Target sequence, a STAS/SEC14 domain-containing protein from Hymenobacter: MPTFRKLVDTPSLTVSYDGPNNWLYVEWKGEHDETSVFAGFELIVRCLQAWECKKILNDSSQVTSSWETAAQWLGHDFFKCIAQKGVRYVAWIYSPQWSDRHAIDASLQFVTNPIVIMFEELATAYAWLKQSQ
Starting binder sequence, a nanobody: QVQLVESGGGLVQAGGSLRLSCAASGYTFSDYNHGWFRQAPGKEREGVAAMFADGRSTLYADSVKGRFTISRDKGKNTVYLQMDSLKPEDTATYYCAARRGDSRNINYPHWGQGTQVTVSS

Predicted structure:
Amino acid sequence: MPTFRKLVDTPSLTVSYDGPNNWLYVEWKGEHDETSVFAGFELIVRCLQAWECKKILNDSSQVTSSWETAAQWLGHDFFKCIAQKGVRYVAWIYSPQWSDRHAIDASLQFVTNPIVIMFEELATAYAWLKQSQ
Amino acid sequence: QVQLVESGGGLVQAGGSLRLSCAASGYTFSDYNHGWFRQAPGKEREGVAAMFADGRSTLYADSVKGRFTISRDKGKNTVYLQMDSLKPEDTATYYCAARRGDSRNINYPHWGQGTQVTVSS
Repeated sequence: MPTFRKLVDTPSLTVSYDGPNNWLYVEWKGEHDETSVFAGFELIVRCLQAWECKKILNDSSQVTSSWETAAQWLGHDFFKCIAQKGVRYVAWIYSPQWSDRHAIDASLQFVTNPIVIMFEELATAYAWLKQSQ
Repeated sequence: QVQLVESGGGLVQAGGSLRLSCAASGYTFSDYNHGWFRQAPGKEREGVAAMFADGRSTLYADSVKGRFTISRDKGKNTVYLQMDSLKPEDTATYYCAARRGDSRNINYPHWGQGTQVTVSS
């Protein structure tokens, strides 16, 4: 059985299970809006039902939409839901389109669980998430 | 050591007003974002209002927008929540929270003990 397994593979979203690290790697691609974000959210939750993970590596580096258009919909409801499924740590990689830290902080300011750290690069997000306990 | 102590809670009739205070110590006040959260019995804790470290940018939950105002007095190291037009559904324990403004961690690591607000019909 491969140790890295694609669970969802669409033009706009891939979700992979990383067996050695026991986490989901989520990659968002292209333009997103409320509808596509909600659809992606439902797919991630389904993956968590089948693959119990405490960690998610959430990669938005290939998203071309602004924060307000693409990603603000991942706010409180998404994080509450994945926390209920056992997720404790999220490493979230910015899109280059997301330069306004106040807008991002405003959208995420009320998240209390899981622990979410924002990163600019995959390598640093990966390293942090691997060491999280 | 970061410490946050809330005060100003109490019993008030619907339509009334209260002002909550959060006295902060153990850190450089102007470097931190401050937030107010609340938790009603049987419900999850929810965000109410926040003020960014710059002292100008604020955010409110939709349920309180136009009725609640967050403010601060940097000279007194105190954050306030002015609560007007109170409703019975505002009944909760209110918590002050603080997080460094430059933190990559979006969660609040520092919390007060809470102050009870009860709004009667």

Residues are numbered sequentially along each chain as shown, not by an antibody scheme. The binding outcomes below are all predictions, computed from modelled complexes of nanobody and target; nothing here is measured, and whether any design really binds is unknown.

The site on the target has three parts: a helical stretch holding H102, D105, A106, S107 and L108; a loop running from Q109 to P114; and a strand from I115 to F119. It mixes greasy surface (A106, L108, F110, V111 and the strand) with polar groups (H102, D105, Q109) and exposed backbone. In the starting model, CDR2 of the binder covers the helix and the start of the loop through A50, F52 and L59. CDR3 lies along the strand, where R104 and I106 form backbone-to-backbone hydrogen bonds with target M118 and V116. Binder N107 bonds to the target loop's backbone, Y108 meets Q109, and framework residues F37 and W111 rest on the loop.

## Step 1: R99K + I106V

Both swaps fall in CDR3. In the starting sequence, R99 only grazes target D105 and Q109, while I106 sits against L108, V111 and V116 and bonds to V116 through its backbone. The pair is predicted to boost binding, and it is carried forward as the parent sequence. V106 keeps all of these contacts and adds M118, which the R104 side chain now touches too; K99 grazes only Q109. A smaller but still greasy side chain probably suits this hydrophobic patch, though the two swaps are not separated.

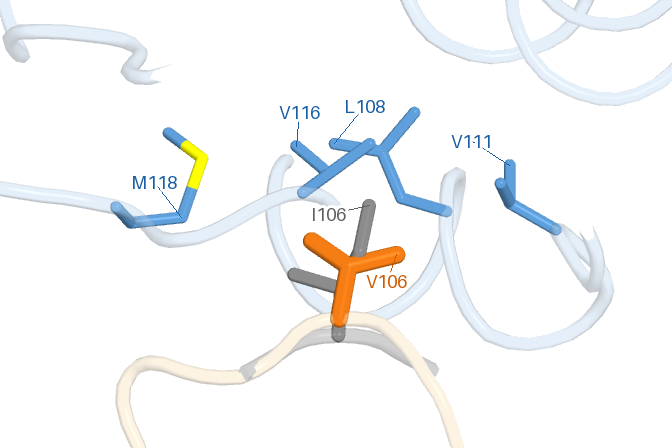
I106V beside target L108, V111, V116 and M118, with the old side chain in gray, the new one in orange and the target's residues in blue. Here and below, any dashes link polar atoms that lie close in one sampled model; the text counts only contacts that most of the models share.

## Step 2: V106G + Y108T

V106 now fills the patch formed by target L108, V111, V116 and M118, and Y108 both stacks against Q109 and hydrogen-bonds to it. Replacing the two together is predicted to diminish binding, so the parent sequence stays. The binder shifts in the model. G106 merely skims V116 and I117 and its backbone bond to V116 is gone, as is R104's to M118, while T108 has no lasting contact. N33 gains a hydrogen bond to Q109, which evidently does not compensate. Losing two sizeable side chains at once is the likely cause, but their shares cannot be told apart.

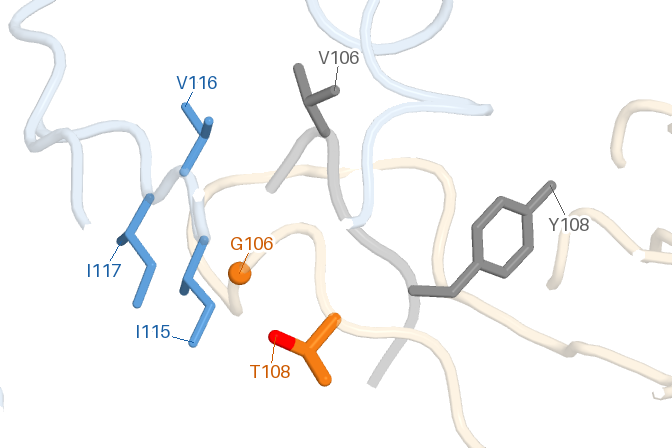
V106G and Y108T near target I115, V116 and I117, with the old binder laid onto the new pose.

## Step 3: F52L

F52, in CDR2, lies against target H102, A106 and Q109. This single swap is predicted to boost binding by a large margin, and L52 enters the parent sequence. Leucine touches the same three residues, so the direct contacts alone do not explain the gain. Around it, N33 picks up a hydrogen bond to Q109 and L59 reaches S107. Leucine is smaller than phenylalanine and just as much at home on a greasy surface, which may let the neighbours settle closer.

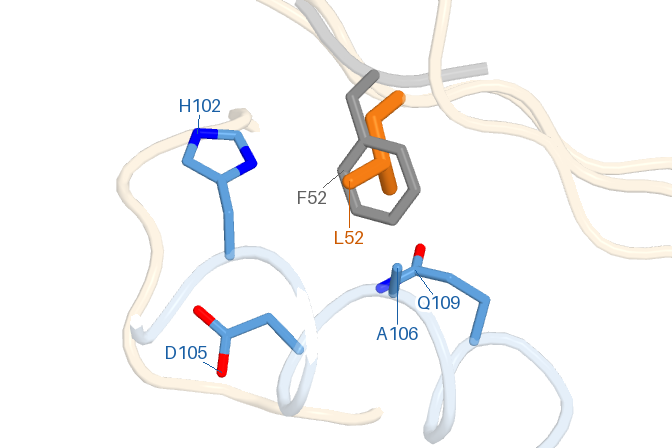
F52L facing target H102, D105, A106 and Q109.

## Step 4: L59R + S103Y

L59, at the far end of CDR2, rests on target S107 and F110. S103, in CDR3, touches nothing on the target. Together the swaps are predicted to diminish binding, and the parent sequence is unchanged. Yet R59 looks well placed: it keeps S107 and F110, adds A106, and hydrogen-bonds to the backbone of Q72 and S107. Y103 finds no partner, and nearby R104 loses its salt bridge with target E120 while gaining contact with F119. That lost charge pairing may contribute, but the contacts do not settle which swap is to blame.

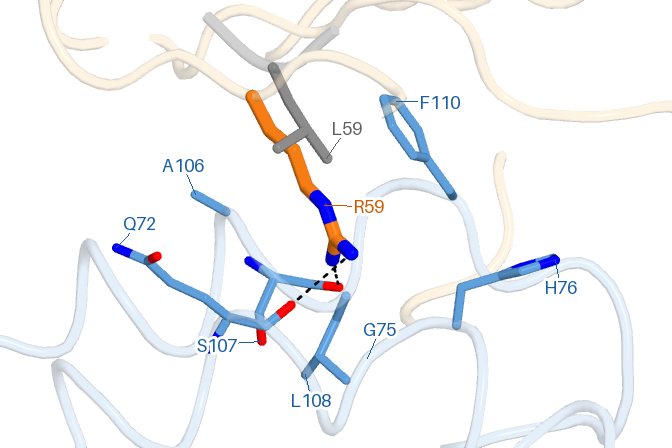
L59R among target Q72, G75, H76, A106, S107, L108 and F110.

## Step 5: L59N

The same leucine, still touching target S107 and F110, is exchanged alone for asparagine. Binding is predicted to diminish, and L59 remains in the parent sequence. N59 hydrogen-bonds to the backbone of A106 and stays against F110, but it no longer touches S107. A50 moves into contact with F110. One new polar bond probably does not repay what the greasy leucine gave up.

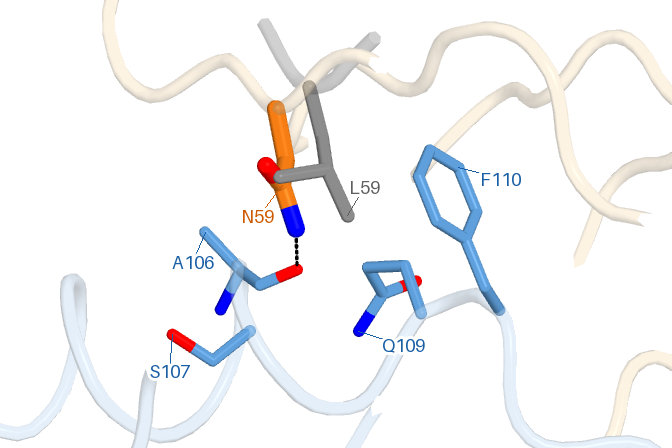
L59N close to target A106, S107, Q109 and F110.

## Step 6: S57T + L59R

Arginine returns at 59, this time with a change at S57, a CDR2 residue without lasting target contact. Here the model predicts a boost to binding, and both swaps join the parent sequence. T57 now touches H102. R59 holds S107 and F110 and hydrogen-bonds to the backbone of S107. Elsewhere, K99 forms a salt bridge with D105, and N33 moves its hydrogen bond from Q109 to D105. Threonine's extra methyl group likely helps it meet H102, while long, polar arginine can serve both backbone and greasy surface; neither effect is isolated.

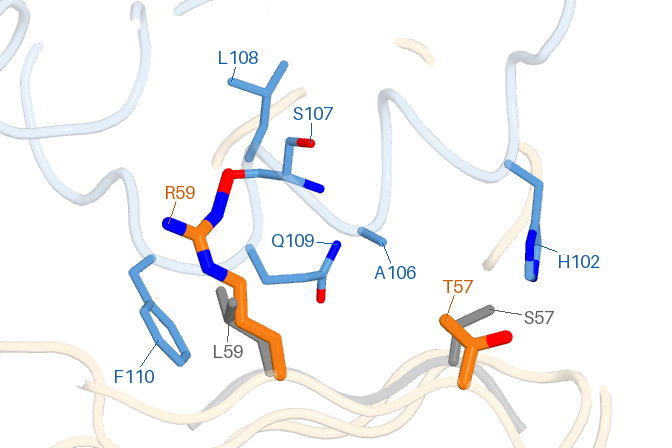
S57T and L59R with target H102, A106, S107, L108, Q109 and F110.

## Step 7: R100S + S103Y

Neither R100 nor S103 has a steady contact with the target in the parent sequence; both sit in CDR3. Even so, the double swap is predicted to diminish binding greatly, and it is dropped. S100 and Y103 are equally without partners. The one recorded change is the loss of the salt bridge between K99 and target D105. This hardly accounts for so large a fall, and the cause stays open.

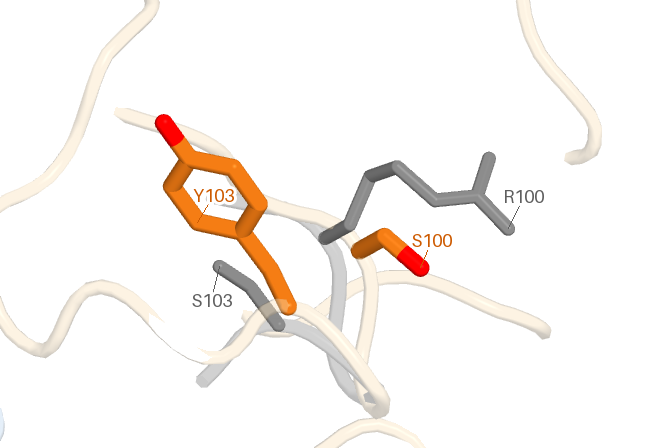
R100S and S103Y in CDR3, where no target residue is close enough to be drawn.

## Step 8: G101S + N107D

G101 just brushes target D105. N107 does much more: its side chain hydrogen-bonds to the backbone of T112, P114 and V116, and it lies against I115. Binding is predicted to fall sharply with these swaps, so the parent sequence holds. D107 makes only fleeting contact with V111 and T112, S101 has no contact, and both N33 and K99 lose their links to D105. Exchanging a neutral amide for a negative charge probably breaks the bonding to the target loop, although G101S may add to the damage.

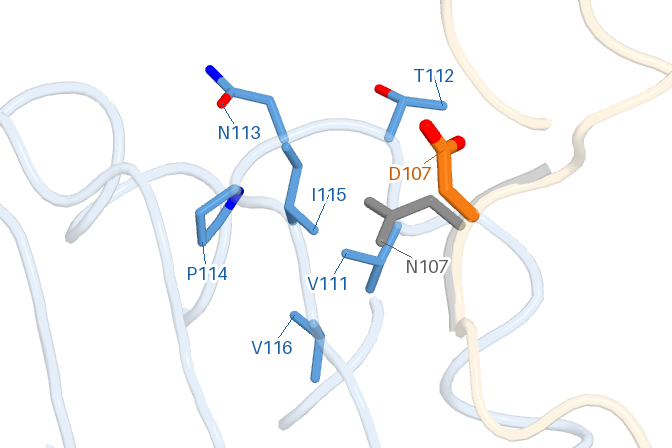
N107D beside target V111, T112, N113, P114, I115 and V116.

## Step 9: T57D

T57 leans on target H102, and aspartate replaces it alone. The swap is predicted to diminish binding; threonine stays. D57 does gain a hydrogen bond to H102 while remaining in contact with it. In exchange, L52 leaves H102, K99 loses its salt bridge with D105, and N33 turns from D105 back to Q109. A second negative charge near target D105 is plausibly unwelcome and may disturb that pairing.

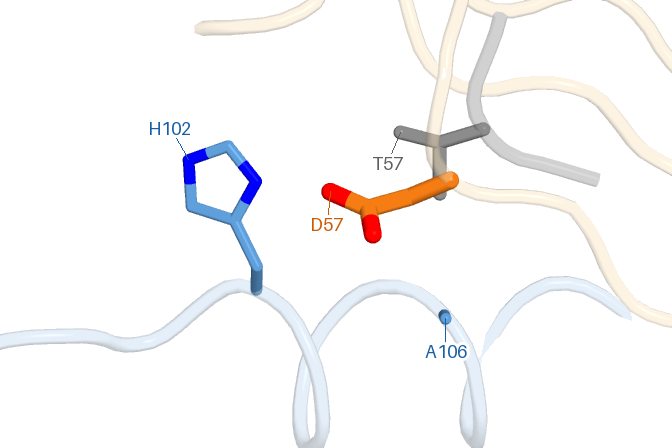
T57D next to target H102 and A106.

## Step 10: Y108W

Y108 rests on target Q109 and hydrogen-bonds to it. Changed on its own to tryptophan, it is predicted to diminish binding by a wide margin, and the parent sequence keeps tyrosine. W108 still covers Q109 and bonds to its backbone, so the local contact survives. The losses lie elsewhere: N33 to D105, D54 to H102, and R59 to the backbone of S107. The bulkier ring probably displaces its neighbours.

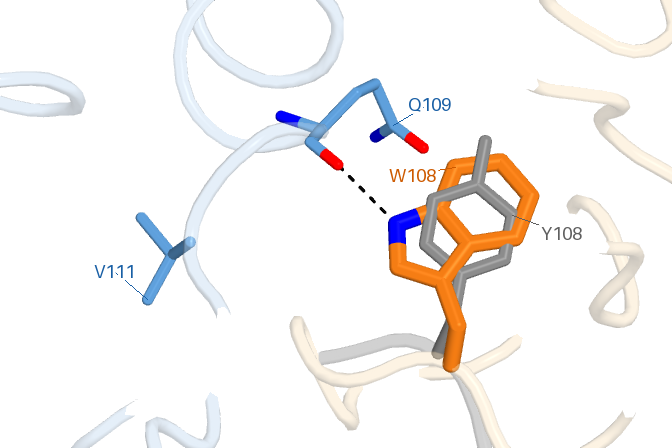
Y108W against target Q109 and V111.

## Step 11: R59F + N107Y + Y108W

Three contact residues change at once: R59, bonded to the backbone of S107 and lying on S107 and F110; N107, bonded to the loop and strand backbone; and Y108, paired with Q109. Predicted binding drops heavily, and none of the swaps is kept. The model settles on no trustworthy arrangement, so new contacts cannot be read. Two side chains that bond to target backbone give way to aromatic ones, a likely part of the loss, and Y108W is already costly alone.

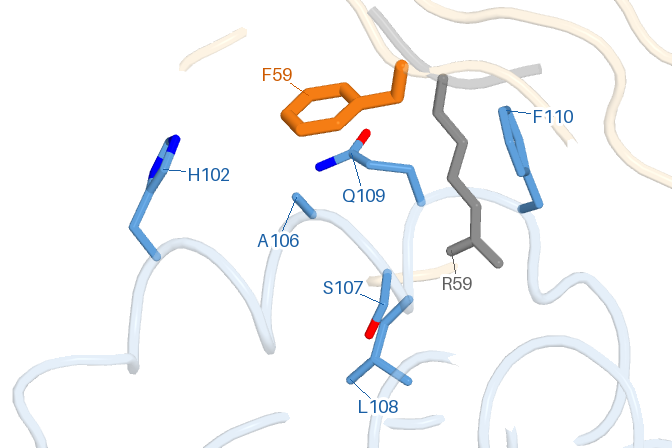
R59F near target H102, A106, S107, L108, Q109 and F110.

## Step 12: A50Y + G101Y

A50 is a small CDR2 residue resting on target Q109, and G101 skims D105. Giving both positions tyrosine is predicted to weaken binding severely, and the parent sequence stands. Y50 in fact gains contacts, touching A106, Q109 and F110 and bonding to the backbone of A106, while Y101 still only skims D105. But R59 loses S107 and F110 altogether. The large new ring at 50 probably takes the space R59 was using, with any effect of G101Y unresolved.

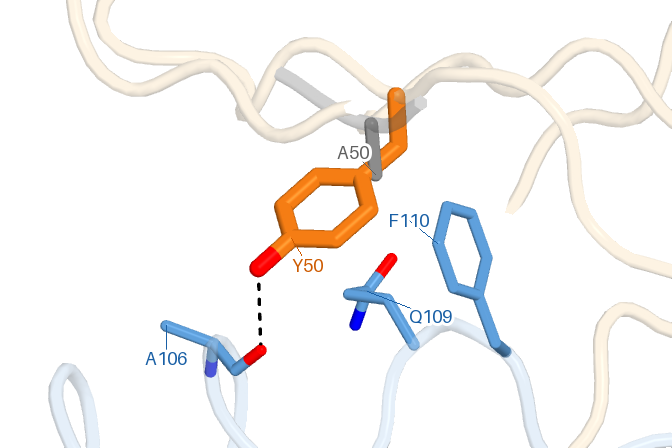
A50Y alongside target A106, Q109 and F110.

## Step 13: R56I + G101P + N105L

R56 has no steady target contact, G101 brushes D105, and N105 lies against I117 on the strand. The trio is predicted to boost binding, and all three swaps pass into the parent sequence. L105 still sits on I117, P101 still brushes D105, and I56 remains without a partner; R59 additionally reaches A106. A greasy leucine is a natural match for isoleucine, but the contacts barely change and the credit cannot be divided.

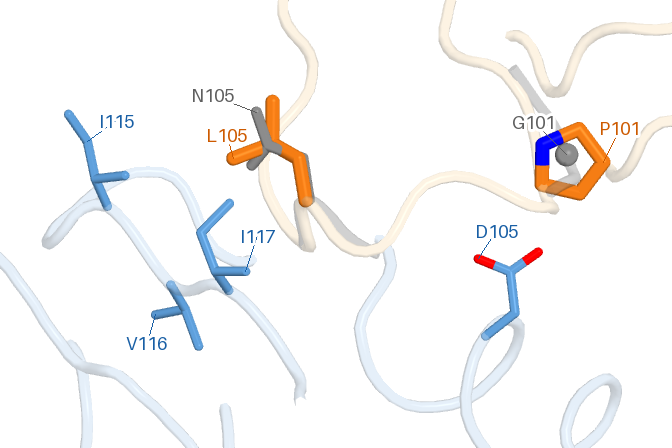
G101P and N105L near target D105, I115, V116 and I117.

## Step 14: T57H + R59F

T57 touches target H102, while R59 bonds to the backbone of A106 and S107 and lies across A106, S107 and F110. The paired swap is predicted to diminish binding strongly, leaving the parent sequence as it was. H57 loses H102. F59 covers A106 and Q109 but forms no hydrogen bonds, and D54 drops its bond to H102. Phenylalanine cannot replace arginine's polar bonding, which likely matters here, though T57H may share the blame.

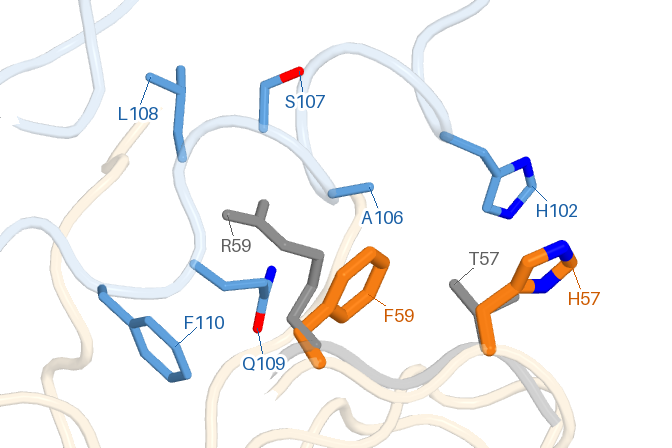
T57H and R59F around target H102, A106, S107, L108, Q109 and F110.

## Step 15: T57S + L105F

T57 again starts against target H102, and L105 against I117. With both swapped, binding is predicted to diminish, and neither change is adopted. S57 only grazes H102, F105 stays on I117, and R59 lets go of A106. Serine lacks threonine's methyl group, which probably explains the weaker touch at H102; whether F105 also costs something is unclear.

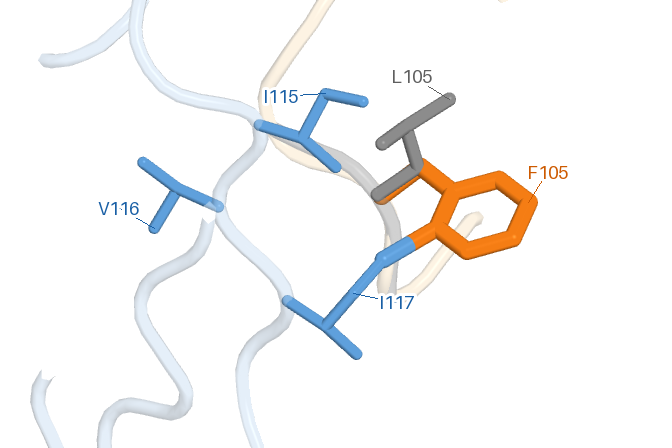
L105F by target I115, V116 and I117.

## The best design

The parent sequence left by step 13 is the overall best, with a large predicted gain over the start. It carries F52L, R56I, S57T, L59R, R99K, G101P, N105L and I106V.

Final binder sequence: QVQLVESGGGLVQAGGSLRLSCAASGYTFSDYNHGWFRQAPGKEREGVAAMLADGITTRYADSVKGRFTISRDKGKNTVYLQMDSLKPEDTATYYCAAKRPDSRLVNYPHWGQGTQVTVSS

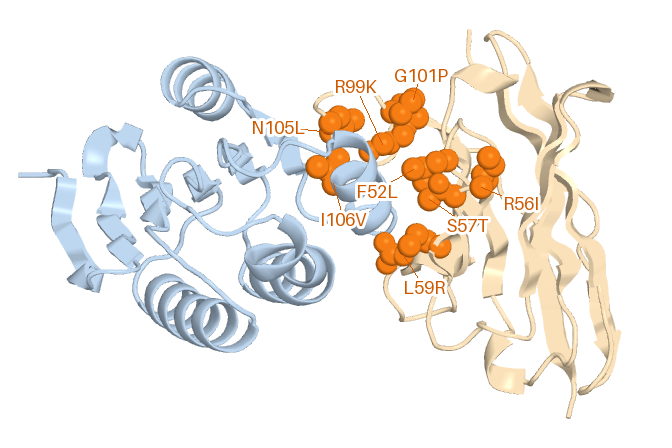
The whole final complex, with the target in pale blue, the binder in pale orange and the side chains that differ from the start as orange spheres.

## What this target wants from a binder

The predictions favor a CDR2 that fits closely over the helix without crowding it. Leucine at 52 has the clearest support, as a single swap with a large effect. Position 57 favors threonine, small but able to touch H102; aspartate does worse alone, and histidine and serine appear only in losing combinations. At 59, arginine joins backbone bonding to contact with F110, but its one success comes with S57T and it also appears in a losing pair. Asparagine falls short of leucine there, and phenylalanine features only in combinations that fail. Alanine at 50 seems to leave room for R59.

In CDR3, the strand favors greasy side chains of moderate size: leucine at 105 and valine at 106, each supported only within a combination. Asparagine at 107 suits the exposed loop backbone, and tyrosine at 108 suits Q109, where tryptophan is clearly disfavored. Lysine at 99 can pair with D105.

What to avoid, on these predictions, is added negative charge at 57 and probably at 107, and oversized rings at 108 and probably at 50. Changes at 100 and 103 also call for caution: S103Y sits in two losing pairs, for reasons the contacts do not show.